Designing a minibinder for a Thermoplasmata cyclophilin-like protein

Target, a cyclophilin TM1367-like domain-containing protein from Thermoplasmata (possibly one domain of it): MNRIFVKCGMNKVYAKIVEKNPLTAESILKNLPLKGRAMQWGEEYYFYTDLEIKEENSQTEMEIGDIAYWPKGKAICIFLGETPIGEGKPKAISPVNLFAKLEDKIKIKIEIEEGEEIIIGMA

Starting binder, 82 residues: NVVKFDAEKIKAEVRRKADFAGKNKKDLELAIYYFRQVLDYEADLREAGADAEELDKLSDFVIENEEKVLAELEERRKRERQ

Here is the predicted structure of the unmutated complex.
Amino acid sequence: MNRIFVKCGMNKVYAKIVEKNPLTAESILKNLPLKGRAMQWGEEYYFYTDLEIKEENSQTEMEIGDIAYWPKGKAICIFLGETPIGEGKPKAISPVNLFAKLEDKIKIKIEIEEGEEIIIGMA
Amino acid sequence: NVVKFDAEKIKAEVRRKADFAGKNKKDLELAIYYFRQVLDYEADLREAGADAEELDKLSDFVIENEEKVLAELEERRKRERQ
């Protein structure tokens, strides 16, 4: 399975593609690189895309380090901690398609600042 | 199948939330939550057969206001560093 990178400013980290939503993963990989300006909602960071990917095996309860596609908002979401509705957990605003997980969660040192460009590409 | 929604009421609330988003982190998070809820709602309306052109305009309006909030936050950070 392919690796992807997530870059914001001087920070670059890697993620593994996961198979829970294989059509979503395939679509994302075919359209890399993807980029956009970071929005923040709690400890979730996201950017809008032009992709139109349907809901697949979606979920709202996420884990720290999860990267997912949000069909209803057409955005890539990166969960780095709790969200405002998660009650201490990284809960998505509505069902999302998980497609990647950041490697080495203990070493997650990516710093994303609102308004900075997030780039996702093939590793 | 005609599905109605009050675009002007939503736009007014989006604008109000954007104006208040800069006050503190809590107001910012509430504004972002509202913007994302509108996009979520629009997706449901689109699936239910609401006017796609009107929904596209509303989406653009929401995202423009979200970008306005972001720009104001970036400007404040610059002032605070000086």

The site consists of target strands bearing the aromatic residues Trp41, Tyr46, Tyr48 and Trp70, together with Arg37, Met39 and Glu44. Target loops add Lys72, Ile85, Ile93, Glu113 and Glu114. The binder meets this surface with its second and third helices.

All structures, and the effect of every edit, come from computer prediction rather than measurement. Each candidate is made from and compared with the template, the best design so far. Residues belong to the binder unless marked as the target's.

1. Does Ala43→Trp compromise recognition of the target? Result: Yes, predicted recognition is compromised. On helix 2, Ala43 rests against target Lys72. Tryptophan reaches the same residue and finds no new partner, while helix 3 loses contacts from Leu70 to target Arg37 and from Leu73 to target Glu114. The bulky ring may disturb how the helices sit.

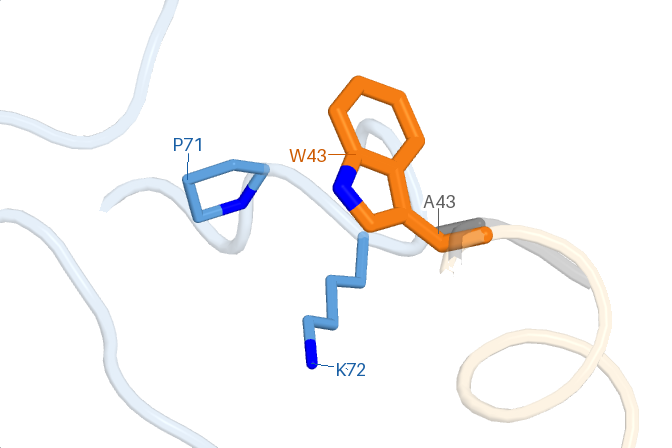
Ala43→Trp beside target Pro71 and Lys72, with the old side chain gray, the new one orange and target residues blue. Only one of the repeated predictions is pictured each time, with dashes for its possible hydrogen bonds; a bond that most other predictions lack is treated as absent in the text.

2. Would Glu29→Tyr help or hurt the interaction with the target? Result: Neither, really, in the prediction, so the template stands. Glu29, on helix 2, only grazes target Trp41, Gly42 and Pro84. Tyrosine lies against all three and forms hydrogen bonds with target Gln40, Trp41 and Gly42. However, Ile32 loses target Tyr46 and Arg36 loses target Trp41, which may cancel the gain.

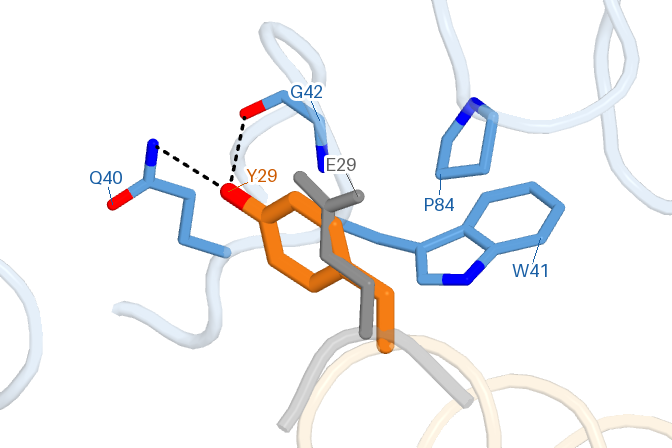
Glu29→Tyr with target Gln40, Trp41, Gly42 and Pro84.

3. Weaker or stronger: the binder with Tyr33→Ile? Result: Much weaker, as modelled. From helix 2, Tyr33 nestles against target Trp41, Ile85 and Ile93. With isoleucine the binder docks differently, and this position meets target Trp70. A short, branched side chain apparently cannot replace the broad ring on that hydrophobic patch.

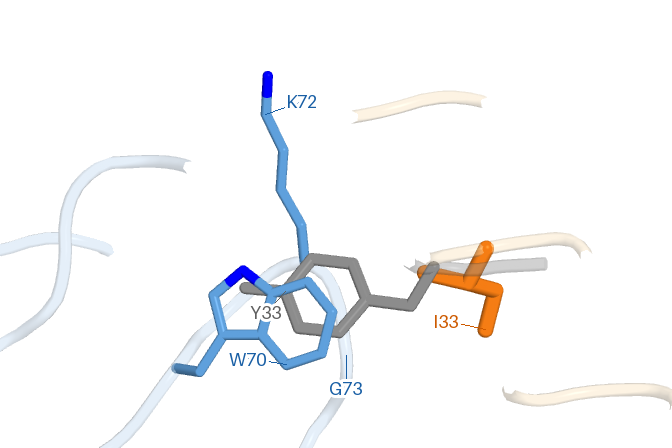
Tyr33→Ile with target Trp70, Lys72 and Gly73, the binders overlaid.

4. Does Glu74→Ala compromise recognition of the target? Result: No, predicted recognition improves, and the edit enters the template. This helix 3 position trades a salt bridge with target Arg37 for a light touch on target Glu114. Glu66 gains packing against target Tyr46, while Ile32 and Leu70 shed some contacts. These changes do not clearly explain the gain, but they show that a modelled salt bridge can be dispensable.

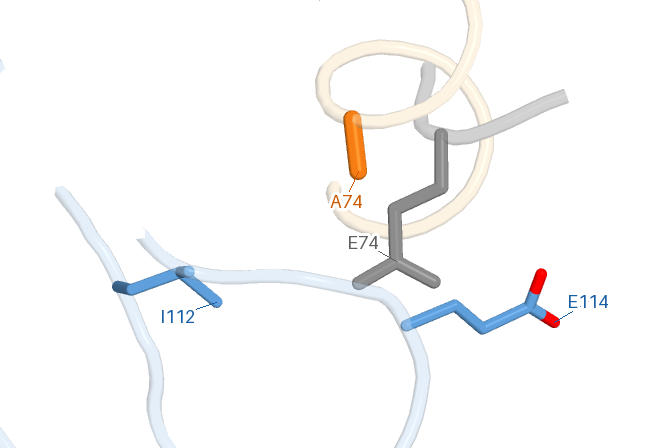
Glu74→Ala with target Ile112 and Glu114, the binders overlaid.

5. Would Gln37→Phe help or hurt the interaction? Result: It is predicted to hurt. Both side chains merely brush target Ile93 from helix 2, so the added hydrophobic surface finds little to cover. The contacts give no clear reason for the decline.

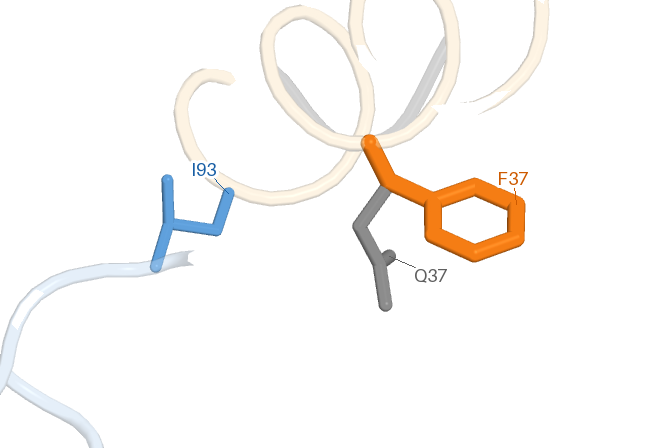
Gln37→Phe with target Ile93.

6. Weaker or stronger: the binder with Tyr33→Phe + Ala74→Lys? Result: Far weaker, by prediction. The binder shifts, and Phe33 meets target Tyr48 and Gly73 instead of tyrosine's hydrophobic patch. Lys74 has no lasting partner, Glu29 loses a backbone hydrogen bond to target Trp41, and Glu66 leaves target Met39. The missing hydroxyl, the added positive charge or both could be responsible.

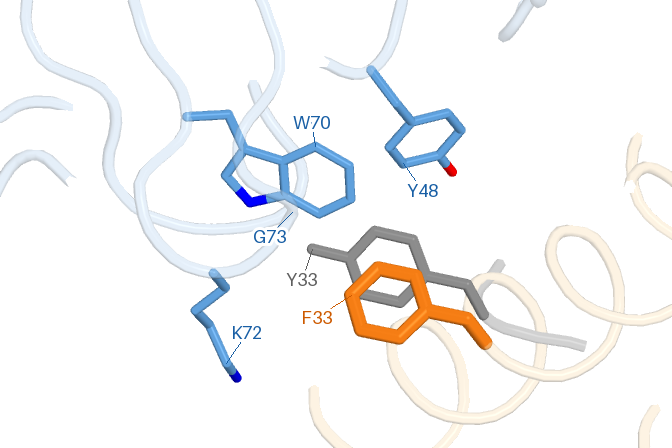
Tyr33→Phe with target Tyr48, Trp70, Lys72 and Gly73, the binders overlaid.

7. Does Ile63→Ala + Glu66→Asp compromise recognition? Result: Yes, computed recognition is severely compromised. In the template, both helix 3 residues lean on target Tyr48. Glu66 also contacts target Met39 and hydrogen-bonds to target Tyr46 and Tyr48. The candidate cannot be placed reliably. Its shorter side chains may fail to reach these partners, though neither edit can be blamed alone.

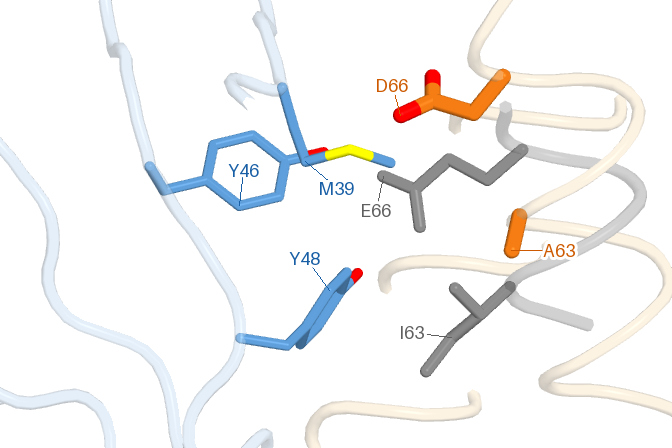
Ile63→Ala + Glu66→Asp with target Met39, Tyr46 and Tyr48, the binders overlaid.

8. Would Ile32→Leu help or hurt the interaction? Result: It is expected to hurt greatly. Ile32, on helix 2, presses against target Trp41, whereas leucine only skims that ring and its neighbours. Leu39 gains target Trp70, but Glu29 loses its backbone hydrogen bond to target Trp41 and Glu66 its packing against target Tyr46. The two side chains are isomers, so the position of the branch probably matters.

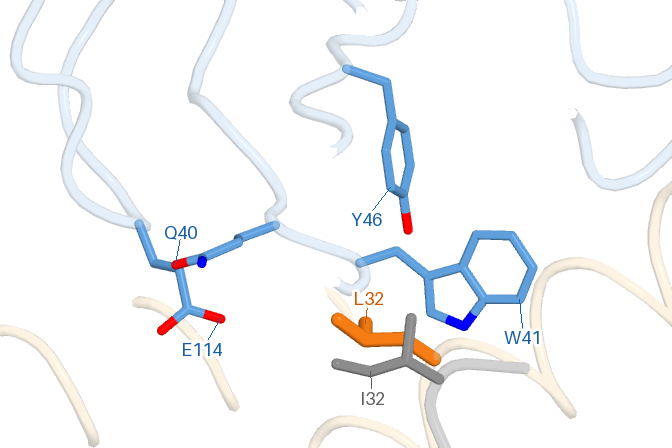
Ile32→Leu with target Gln40, Trp41, Tyr46 and Glu114.

9. Weaker or stronger: the binder with Arg36→Ala? Result: Much weaker, as computed. Arg36 extends from helix 2 among target Trp41, Tyr46, Trp70 and Ile93 and forms a salt bridge with target Glu44. Alanine offers neither the reach nor the charge, and no dependable binding arrangement emerges.

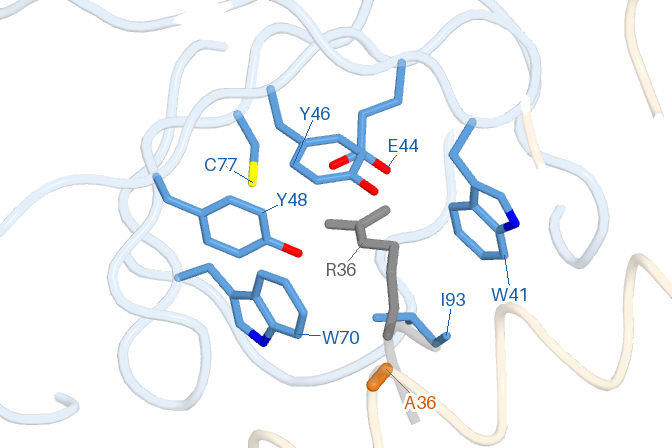
Arg36→Ala with target residues including Trp41, Glu44, Tyr46, Trp70 and Ile93.

10. Does Arg36→Thr compromise recognition? Result: Yes, predicted recognition falls sharply. The binder sits differently, and threonine makes no consistent contact with the target. A small polar group seems unable to stand in for a long cation among the aromatic rings.

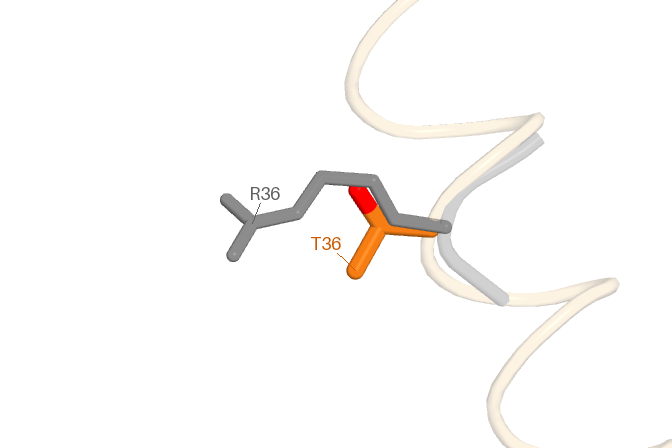
Arg36→Thr, with the binders overlaid.

11. Would Arg36→Met help or hurt the interaction? Result: Hurt, and badly, in the model. Methionine keeps the packing against target Trp41, Tyr46, Trp70 and Ile93 but cannot form the salt bridge with target Glu44. Glu29 and Glu66 lose hydrogen bonds, and new contacts from Ile32, Leu73 and Arg77 do not compensate. Taken with alanine and threonine, this suggests the pocket needs positive charge as well as length.

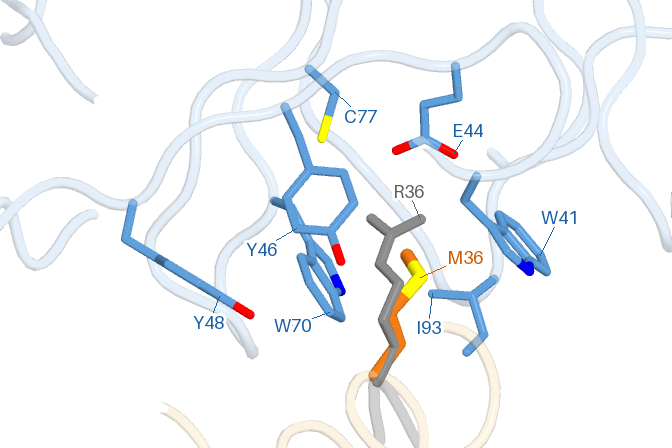
Arg36→Met with target residues including Trp41, Glu44, Tyr46, Trp70 and Ile93.

12. Weaker or stronger: the binder with Ala43→Glu? Result: Weaker, by prediction. Glutamate touches target Lys72 as alanine does, without forming a salt bridge, and binder Arg46 now lies near the like-charged target Lys74. Since tryptophan also fares worse, position 43 may prefer a small side chain.

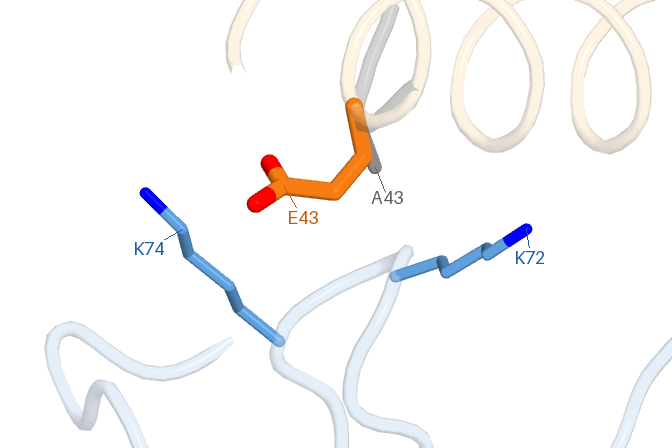
Ala43→Glu with target Lys72 and Lys74.

13. Does Ile32→Tyr + Tyr33→Val compromise recognition? Result: Yes, modelled recognition suffers greatly. Both positions leave target Trp41 as the binder docks another way, with Tyr32 lacking a stable partner and Val33 against target Trp70. This resembles Tyr33→Ile, but the effects of the two edits cannot be separated.

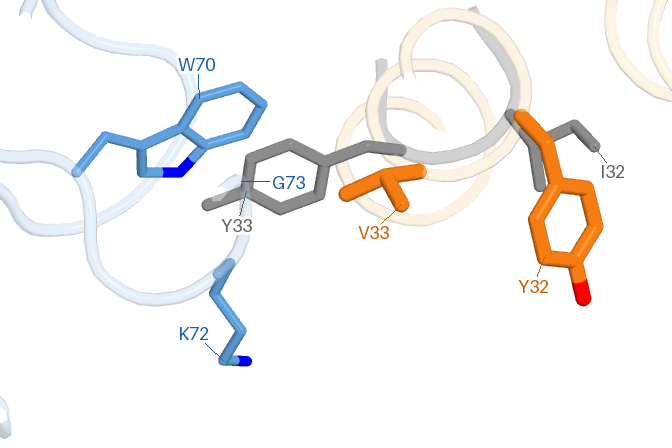
Ile32→Tyr + Tyr33→Val with target Trp70, Lys72 and Gly73, the binders overlaid.

14. Would Glu67→Pro help or hurt the interaction? Result: It is predicted to hurt severely. In the template, Glu67 lies against target Arg37 and Met39. With proline, the binder's placement is uncertain. Proline lacks the backbone amide hydrogen that helices rely on, so it may distort helix 3 as well as remove those contacts.

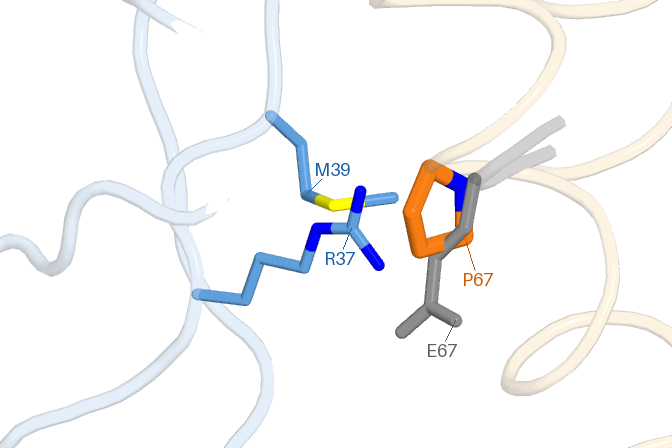
Glu67→Pro with target Arg37 and Met39, the binders overlaid.

15. Weaker or stronger: the binder with Glu42→Arg? Result: Stronger, as predicted, and the edit joins Ala74 in the template. Glu42, on helix 2, has no regular partner, while the longer arginine hydrogen-bonds to the backbone of target Lys72. Asp40 gains a hydrogen bond to target Trp70, although Glu66 loses target Met39. Arginine can donate to a backbone carbonyl where glutamate cannot, which plausibly secures the binder against this loop.

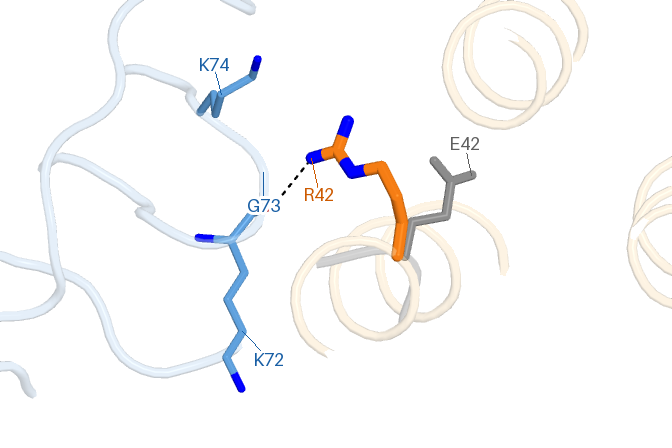
Glu42→Arg with target Lys72, Gly73 and Lys74.

16. Does Ala21→Glu + Ile63→Leu compromise recognition? Result: No, computed recognition improves, and both edits are carried forward. Position 21, in a loop, makes no persistent target contact before or after. Leu63 rests on target Tyr48 as isoleucine does, while Glu66 loses packing against target Tyr46 and Glu67 against target Met39. The contacts leave the gain unexplained, and neither edit can take sole credit.

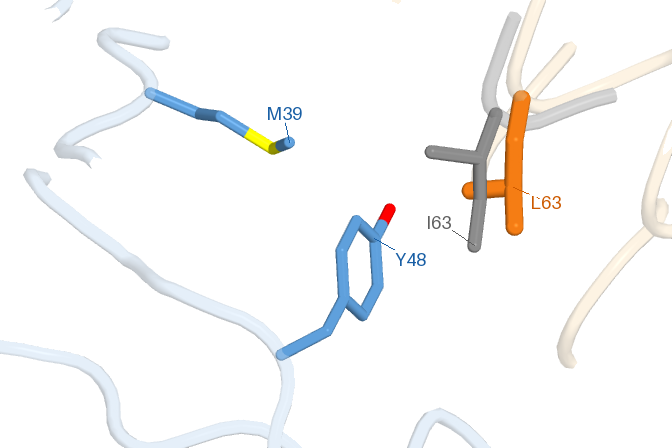
Ile63→Leu with target Met39 and Tyr48.

17. Would Glu29→Lys help or hurt the interaction? Result: It is expected to hurt greatly. In this template, Glu29 touches target Pro84, hydrogen-bonds to the backbone of target Gly42, and bonds through its own backbone to target Trp41. Lysine leaves the binder without a trustworthy placement. Neutral tyrosine is tolerated in an earlier template, so gaining a positive charge may matter more than losing a negative one.

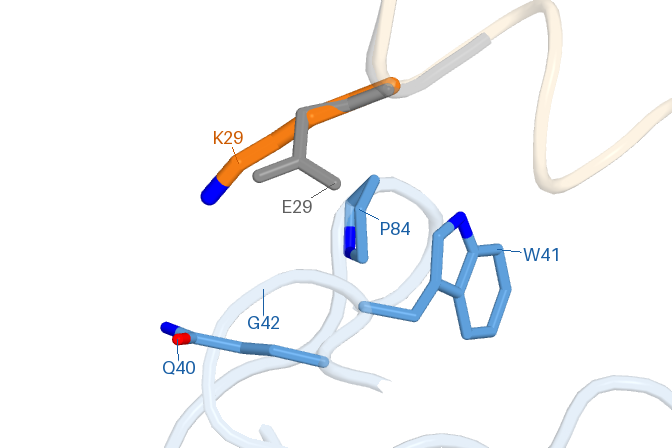
Glu29→Lys with target Gln40, Trp41, Gly42 and Pro84, the binders overlaid.

The best design overall is candidate 16, which carries Ala21→Glu + Glu42→Arg + Ile63→Leu + Glu74→Ala. It ranks far above the start in the predictions, and its interface is modelled with confidence.

Final sequence: NVVKFDAEKIKAEVRRKADFEGKNKKDLELAIYYFRQVLDYRADLREAGADAEELDKLSDFVLENEEKVLAELAERRKRERQ

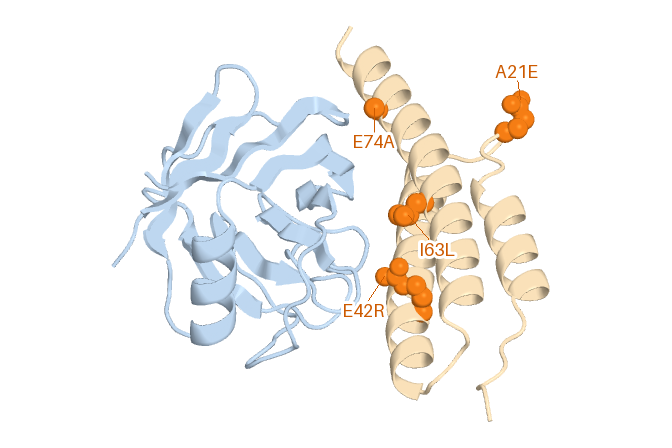
The final complex, with the target pale blue, the binder pale orange and side chains that differ from the start as orange spheres.

The predictions favor a binder anchored by helix 2. Ile32 supplies a β-branched side chain against target Trp41, and Tyr33 spreads an aromatic ring over target Trp41, Ile85 and Ile93. Arg36 provides a long cation that passes among the aromatics to target Glu44. Around target Lys72, the preferred design has salt bridges from Asp40 and Asp44 (neither varied here), a hydrogen-bond donor in Arg42 and a small residue at 43.

On helix 3, they favor a hydrophobic residue at 63 against target Tyr48 and a glutamate at 66 that reaches target Tyr46 and Tyr48, though the evidence for both comes from paired edits. Alanine is preferred to glutamate at 74. The choices to avoid, as predicted, are lysine at 29, leucine at 32, a short branched residue at 33, a neutral residue at 36, phenylalanine at 37, tryptophan or glutamate at 43, and proline at 67.